Mutational analysis of a minibinder against the phosphocarrier protein HPr

The target was the phosphocarrier protein HPr from a Chloroflexota bacterium.

Target sequence: MASIDLTVRNPSGLHARPAARFVQAAGRFSSKITVENLDREGSPSIDAKSILLVMTIGVGKGDRIRITALGDDAEPALEALREAVESGLGEPVGT

Starting minibinder sequence: QKFSKKEIKKLLKRLIKEARKRAKKKKDKKSKKEEYNDFKKAVDLIFYFEVKGVSPDKQAEFLDNLDNNEKAIKEGKKFLKSL

The predicted pose of the binder on its target:
């Protein structure tokens, strides 16, 4: 089991199009992948492969998230999700 | 993943609460209204995906053009009202 903490910097956070892109990236891997909002008290850790659940944890610009992966491809899964988040999930991020 | 009607009602309540929270973070009344409306359009569209069984790949295409998917958004809204 491996995890990473990231700051979400795109304007929409994990909402609509960015949420769909996050879910698509997570879906490429066989590992069980969960995400939680570290800046929301009591945030559940939810299935990162469900766009509906991803939108329920209210991740906005500037929020920190924890992505956890369990499985044979956990490390490449986390690296793919780090790259997707840091690239802005299809939205511009600050330079 | 499929959700029961009861689960959909619970998730919808959570999503509306999130939409209101995101809108409250905006400074002026116009920005608050725009944030809520944009969030709600996405919610309606996501539930349209649930009703029609839209694949994840096509979901991204629909969400690319929220303003051009009025018919799908209306169908999602109609489904949510039927709950």
């Amino acid at each position: 089991m491996a995890s990473i903490d990231l700051t979400v910097r795109n304007p929409s956070g994990l909402h609509a199009r960015p949420a769909a892109r996050f879910v698509q990236a997570a879906g490429r891997f066989s590992s069980k992948i969960t995400v939680e909002n570290l800046d929301r008290e009591g945030s559940p850790s939810i299935d990162a492969k469900s766009i509906l659940l991803v939108m329920t944890i209210g991740v906005g610009k500037g929020d920190r998230i924890r992505i956890t992966a369990l499985g044979d491809d956990a490390e490449p899964a986390l690296e793919a999700l780090r790259e997707a988040v840091e690239s802005g999930l299809g939205e511009p991020v600050g330079t | 993943q499929k959700f029961s009607k009861k689960e959909i009602k619970k998730l919808l309540k959570r999503l509306i609460k999130e939409a209101r929270k995101r809108a409250k973070k905006k400074k002026d009344k116009k920005s608050k209204k725009e944030e809520y409306n944009d969030f709600k359009k996405a919610v309606d569209l996501i539930f349209y995906f649930e009703v029609k069984g839209v694949s994840p790949d096509k979901q991204a295409e629909f969400l690319d053009n929220l303003d051009n998917n009025e018919k799908a958004i209306k169908e999602g809204k109609k489904f949510l009202k039927s709950l």

All structures and binding outcomes described here were computational predictions, and none was measured.

The first step introduced F39Q and I46L into the binder's second helix, and predicted affinity decreased sharply. In the starting design, Phe39 lay against target His15 and Met55, while Ile46 met a hydrophobic patch formed by target Ile51, Leu52 and Met55. The variant could not be placed reliably on HPr, so its contacts were unknown and neither mutation could be singled out. The starting sequence remained the working design.

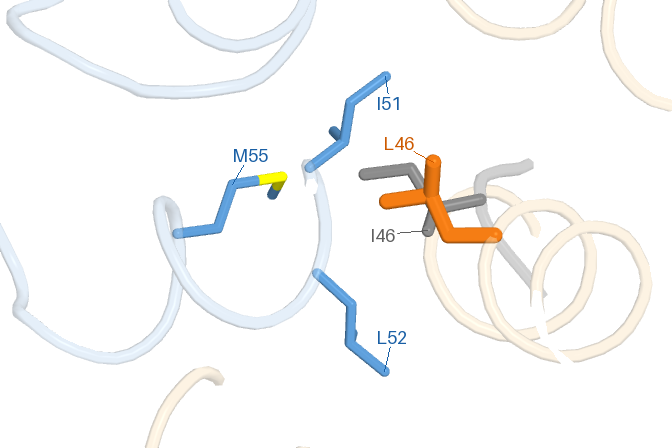
I46L, with the old side chain in gray, the new one in orange and target Ile51, Leu52 and Met55 in blue. Throughout, dashed lines are the polar contacts of just the one model drawn; some don't hold up in repeat predictions, and the text doesn't count them.

The second step, F39N with D57N, was expected to reduce affinity greatly. It replaced the aromatic ring beside target His15 and Met55 with a short amide and neutralized binder Asp57, which only grazed target Gln24. No dependable complex emerged. Lost packing at position 39 seemed the likelier cause, and both mutations were discarded.

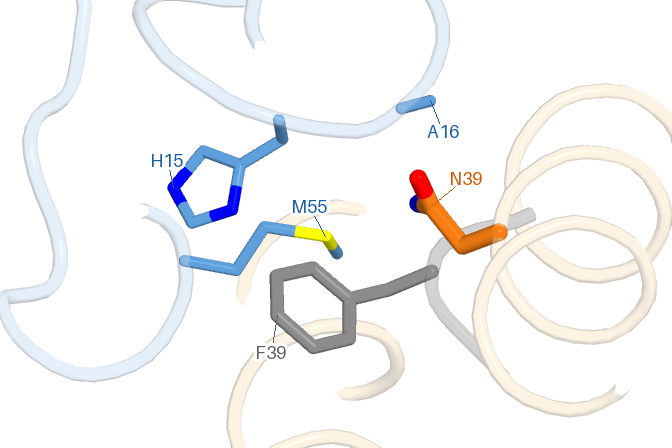
F39N beside target His15, Ala16 and Met55.

In the third step, F3Y, R14Q, L15H and Q59N were together predicted to be very harmful. Binder Phe3 had covered target Leu52 and Leu53, and Gln59 had brushed target Ile51. In the first helix, Arg14 and Leu15 had both met target Thr56, with Leu15 also reaching target Met55. Added polarity against this largely nonpolar surface may have been costly, but the variant's placement was too uncertain to tell.

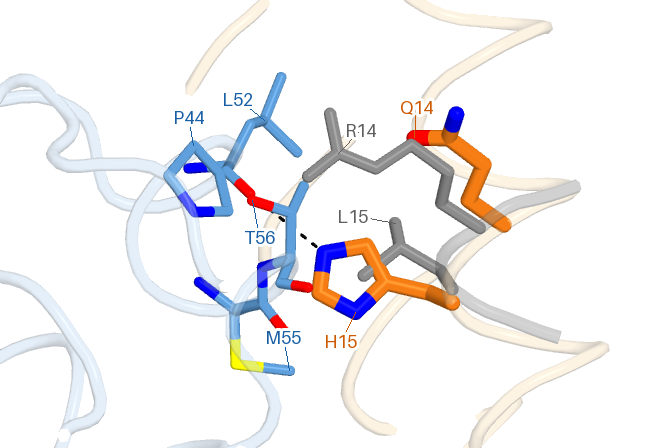
L15H and R14Q with target Pro44, Leu52, Met55 and Thr56.

The fourth step combined A42E, K52N, P56V and F79Y, and predicted affinity increased greatly. Binder Ala42 had rested on target Ala16. The longer Glu42 kept that contact and reached the imidazole of target His15, forming a hydrogen bond. In the third helix, Pro56 had scarcely met target Gln24, whereas Val56 sat against both target Val23 and Gln24. Binder Gln59 and Leu63 also took over contact with target Ile51 from Ile46. Positions 52 and 79 had no stable contact with HPr, so Glu42 and Val56 were the more plausible contributors, although neither was isolated. All four mutations entered the working design.

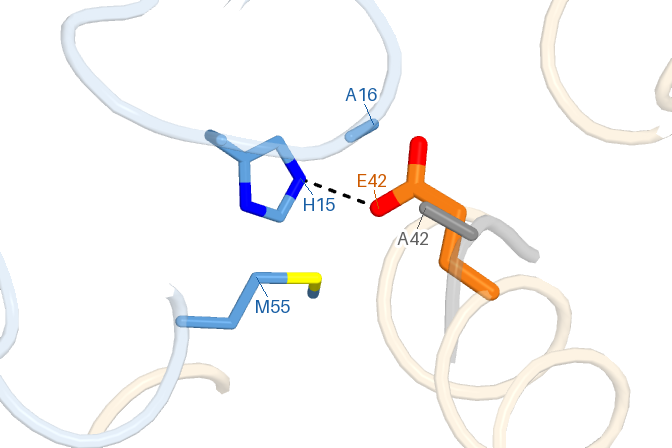
A42E beside target His15, Ala16 and Met55.

The fifth step added F39Q and N68D, a pair expected to enhance affinity. Binder Gln39 gave up the ring's contact with target Met55 but stayed against target His15 and hydrogen-bonded to it, giving the histidine a second polar partner. Position 68 made no lasting contact. Binder Leu15 gained target Leu52 and binder Leu63 gained target Arg17, while Gln59 and Leu63 left target Ile51. The contrast with the first step suggested either that I46L had done the damage there or that Gln39 needed the newer background, perhaps Glu42. Both mutations were carried into the working design.

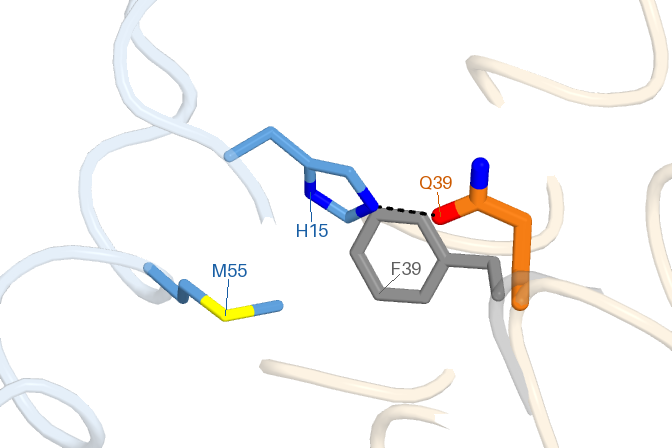
F39Q with target His15 and Met55.

With K10E and F47I, in the sixth step, predicted affinity decreased. Position 10 had no persistent partner on HPr in either form. Binder Phe47 had leaned on target Leu52, which the smaller, branched Ile47 hardly reached, and binder Leu63 lost target Arg17. New contacts from binder Glu50 to target Leu52 and from binder Gln59 to target Ile51 apparently did not compensate, and the pair was dropped.

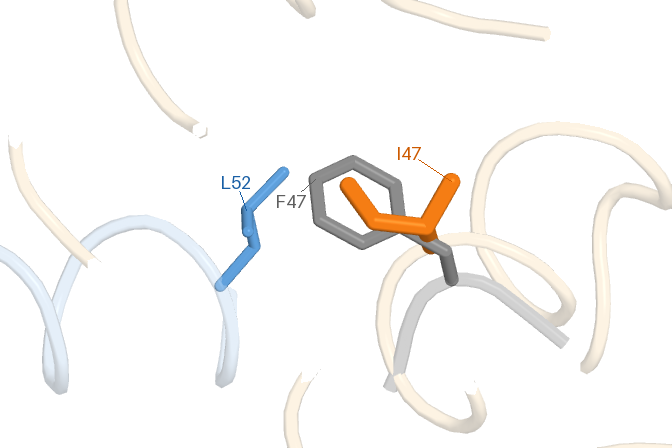
F47I next to target Leu52.

The seventh step, Q1S with Y48G, was predicted to be strongly harmful. Binder Gln1 had only skimmed target Asp47, Ser50 and Leu53, and Tyr48 had no stable contact, so the interface offered little explanation for the absence of a credible complex. Glycine may have destabilized the second helix, which carried several contact residues.

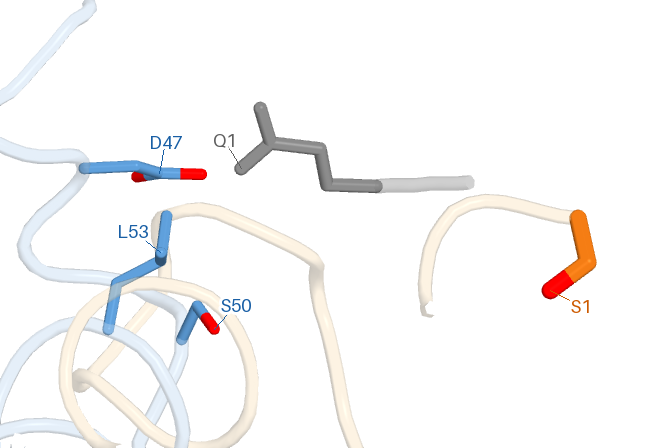
Q1S near target Asp47, Ser50 and Leu53, with the variant superimposed on the earlier design's pose.

R14L, E18G, E42L and D57V made up the eighth step and were expected to reduce affinity substantially. Each removed a polar interaction. Binder Arg14 had hydrogen-bonded to the backbone of target Thr56, Glu18 had formed a salt bridge with target Arg40, and Glu42 and Asp57 had hydrogen-bonded to target His15 and Gln24, respectively. None of the replacements had a side chain capable of those bonds, which may explain why no binding mode could be assigned.

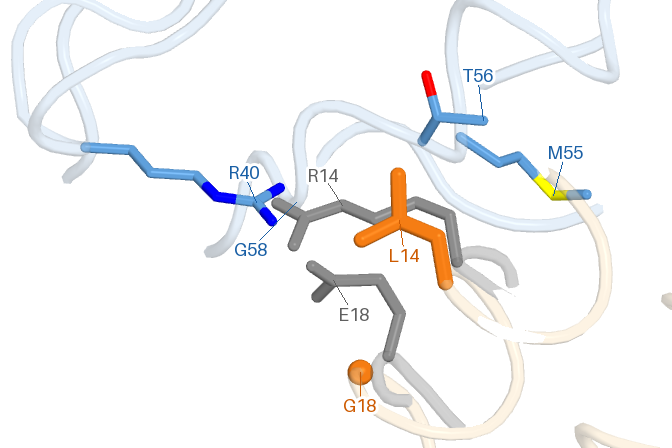
E18G and R14L with target Arg40, Met55, Thr56 and Gly58.

The ninth step introduced L11H, R22K, D57E and L63I, with a large decrease in predicted affinity. Binder Leu11 had lain on target Leu52 and Leu53, and Arg22 had flanked target His15 while bonding to the backbone of target Ser12. Binder Asp57 had engaged target Gln24, and Leu63 had covered target Ala16 and Arg17. A histidine facing two leucines was the least conservative change, but without a trustworthy complex the other three could not be excluded.

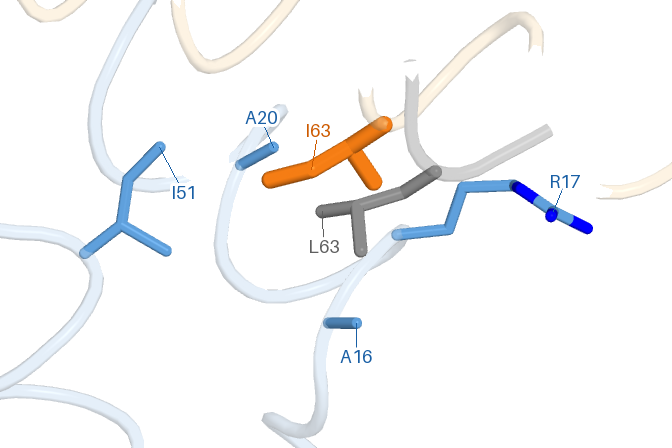
L63I among target Ala16, Arg17, Ala20 and Ile51.

In the tenth step, E42D and the reversion Y79F were predicted to be very harmful. Binder Asp42, one methylene shorter than glutamate, lost the hydrogen bond to target His15 and instead lay on target Ala16 and formed a salt bridge with target Arg17. Binder Leu15, Leu63 and Asp64 lost packing against target Leu52, Ala16 and Arg17, respectively, although binder Glu50 gained target Leu52 and Val56 gained target Ile51. Because position 79 stayed out of the interface, the result suggested that reach toward the histidine mattered more than charge alone.

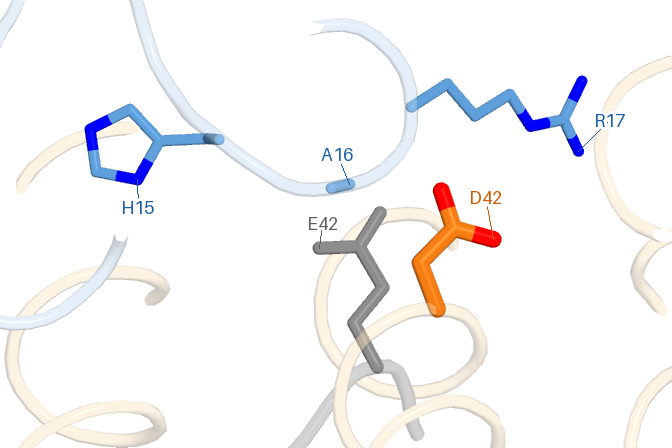
E42D with target His15, Ala16 and Arg17.

The eleventh step paired K33E with Y48F, and predicted affinity decreased markedly. Neither position contacted HPr consistently before or after, so no direct interaction accounted for the result. Elsewhere, binder Leu11 lost target Leu53, and binder Leu15 and Ile46 lost target Leu52, while Glu50 settled against target Ile51 and Leu52. An indirect loosening of the hydrophobic contacts was one possible reading.

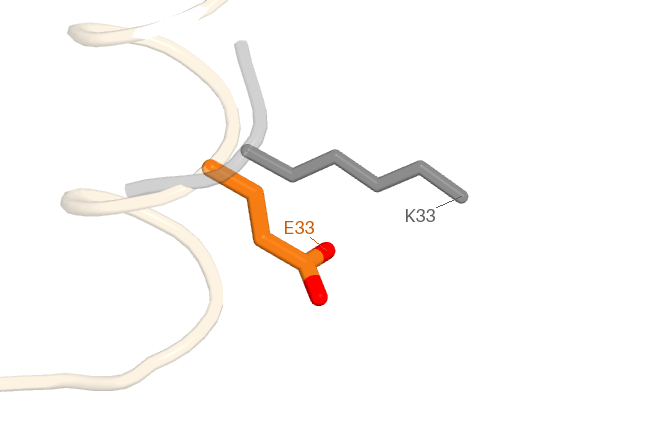
K33E, with no target residue near enough to be drawn.

F3L and F47L, tried in the twelfth step, were expected to reduce affinity severely. Both binder rings had contacted target Leu52, and Phe3 had also met target Leu53. Leu3 retained only a glancing contact with target Leu52, and Leu47 had no stable partner. Binder Glu50 and Gln59 picked up target Leu52 and Ile51, and Leu63 traded its packing against target Arg17 for a backbone hydrogen bond. Hydrophobicity alone appeared insufficient, since leucine did not span the distance that the rings had.

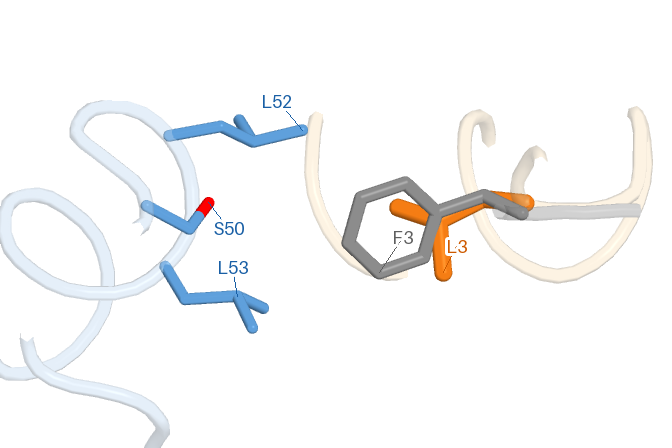
F3L near target Ser50, Leu52 and Leu53.

The thirteenth step, E42Q with L63I, brought a steep decrease in predicted affinity. Binder Gln42 made only faint contact with target His15 and Ala16, and the hydrogen bond disappeared. Ile63 kept target Ala16 and Arg17 and added target Ile51, while binder Glu50 reached target Leu52 and Asp64 gained a backbone hydrogen bond to target Arg17. With position 63 still engaged, the lost carboxylate, a stronger acceptor than an amide, was the more probable cause.

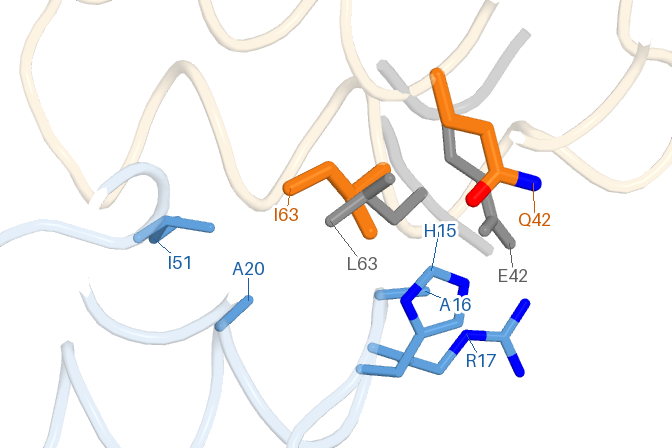
L63I and E42Q with target His15, Ala16, Arg17, Ala20 and Ile51.

In the fourteenth step, L15Q and V56H were predicted to be highly harmful. Binder Leu15 had nestled among target Leu52, Met55 and Thr56, and Val56 had adjoined target Val23 and Gln24. The variant found no convincing position on HPr, perhaps because polar side chains suited one or both of these sites poorly.

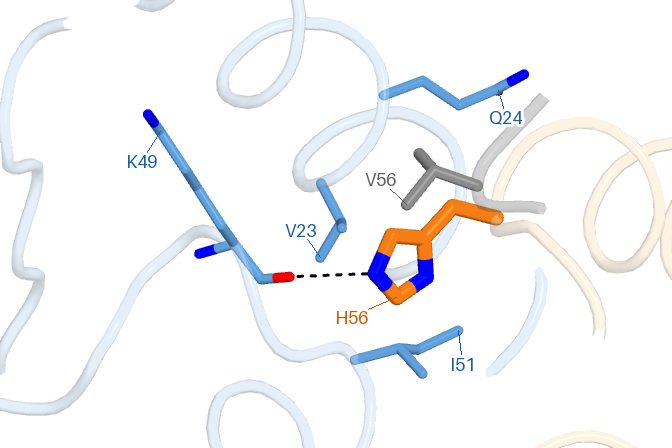
V56H beside target Val23, Gln24, Lys49 and Ile51.

The fifteenth step combined L15N, E42R, F47H and A60Q, and was expected to reduce affinity greatly. It made binder Leu15 and Phe47, two partners of target Leu52, polar, and replaced the acceptor for target His15 with a long cation. Binder Ala60 had only lightly met target Arg17, Ala20 and Arg21. The complex was not reliably modelled, and any of these changes could have contributed.

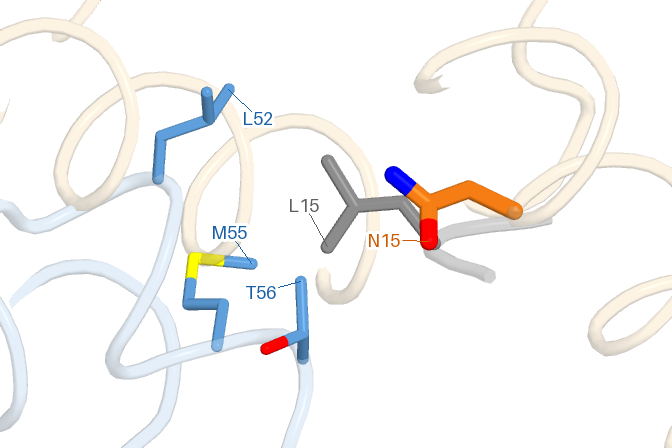
L15N near target Leu52, Met55 and Thr56, with the variant superimposed on the earlier design's pose.

With L15F, E42R, F47Y and D64E in the sixteenth step, predicted affinity again decreased sharply. Binder positions 15 and 47 became bulkier beside target Leu52, and Asp64, which had formed a salt bridge with target Arg17, was lengthened. Arg42 could not accept a hydrogen bond as glutamate could and might have been repelled by target Arg17, although no dependable structure was available to support this.

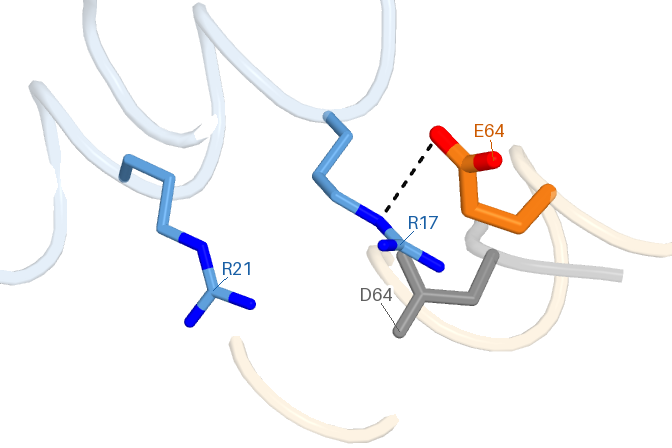
D64E with target Arg17 and Arg21.

The seventeenth step, comprising F3T, L11M, I46L and V56M, was predicted to be very harmful. Binder Phe3, Leu11 and Ile46 had all converged on target Leu52, while Val56 had met target Val23 and Gln24. The variant's orientation was unresolved. Losing a ring and reshaping three aliphatic side chains may have spoiled the fit, and the recurrence of I46L cast suspicion on it without isolating it.

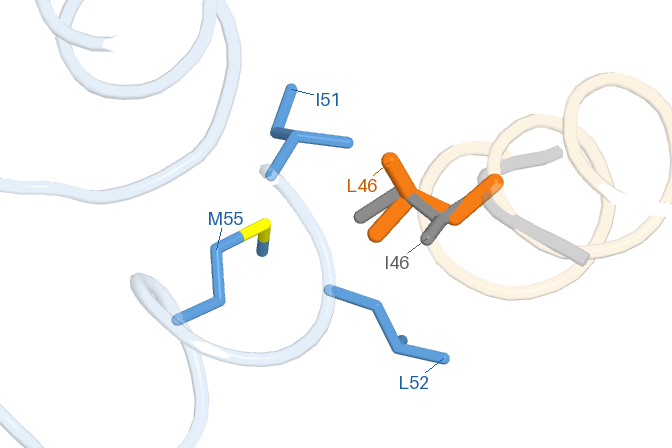
I46L against target Ile51, Leu52 and Met55.

In the eighteenth step, F3L, E18Y, Q39E and D64F were expected to reduce affinity by a wide margin. They removed the binder acids paired with target Arg40 and Arg17, shortened the side chain over target Leu52 and Leu53, and put a second carboxylate near target His15. No reliable complex was obtained. The two lost salt bridges were a plausible part of the cost.

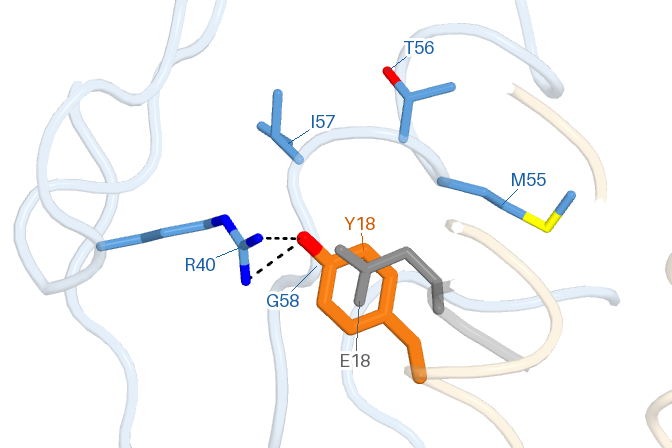
E18Y with target Arg40, Met55, Thr56, Ile57 and Gly58.

The best design overall was therefore the one reached in the fifth step. It carried F39Q, A42E, K52N, P56V, N68D and F79Y, its interface was modelled with confidence, and its predicted affinity was far above that of the start.

Final sequence: QKFSKKEIKKLLKRLIKEARKRAKKKKDKKSKKEEYNDQKKEVDLIFYFEVNGVSVDKQAEFLDNLDDNEKAIKEGKKYLKSL

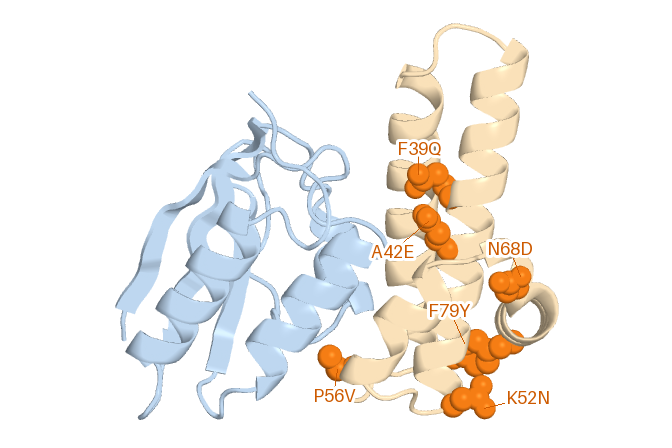
The final complex, with HPr in pale blue, the binder in pale orange and the side chains that differ from the start as orange spheres.

Taken together, the predictions favored close hydrophobic cover of the target helix bearing Ile51, Leu52, Leu53 and Met55, supplied by phenylalanines at binder positions 3 and 47, leucines at 11 and 15, and isoleucine at 46. At target His15 they favored hydrogen-bonding partners of sufficient length, namely binder Glu42 together with Gln39. Around these sites, binder Glu18 and Asp64 paired with target Arg40 and Arg17, and binder Arg14 and Arg22 bonded to the target backbone. Binder Val56 and Asp57 met target Gln24, and Leu63 covered target Ala16 and Arg17.

The predictions disfavored variants that put smaller or polar residues against the hydrophobic patch, that shortened, neutralized or reversed the charge of Glu42, or that removed the acids facing the target arginines. Both variants that altered binder Tyr48 also fared poorly, although it had no stable contact with HPr. Because every step combined mutations, these preferences for individual positions remained inferences.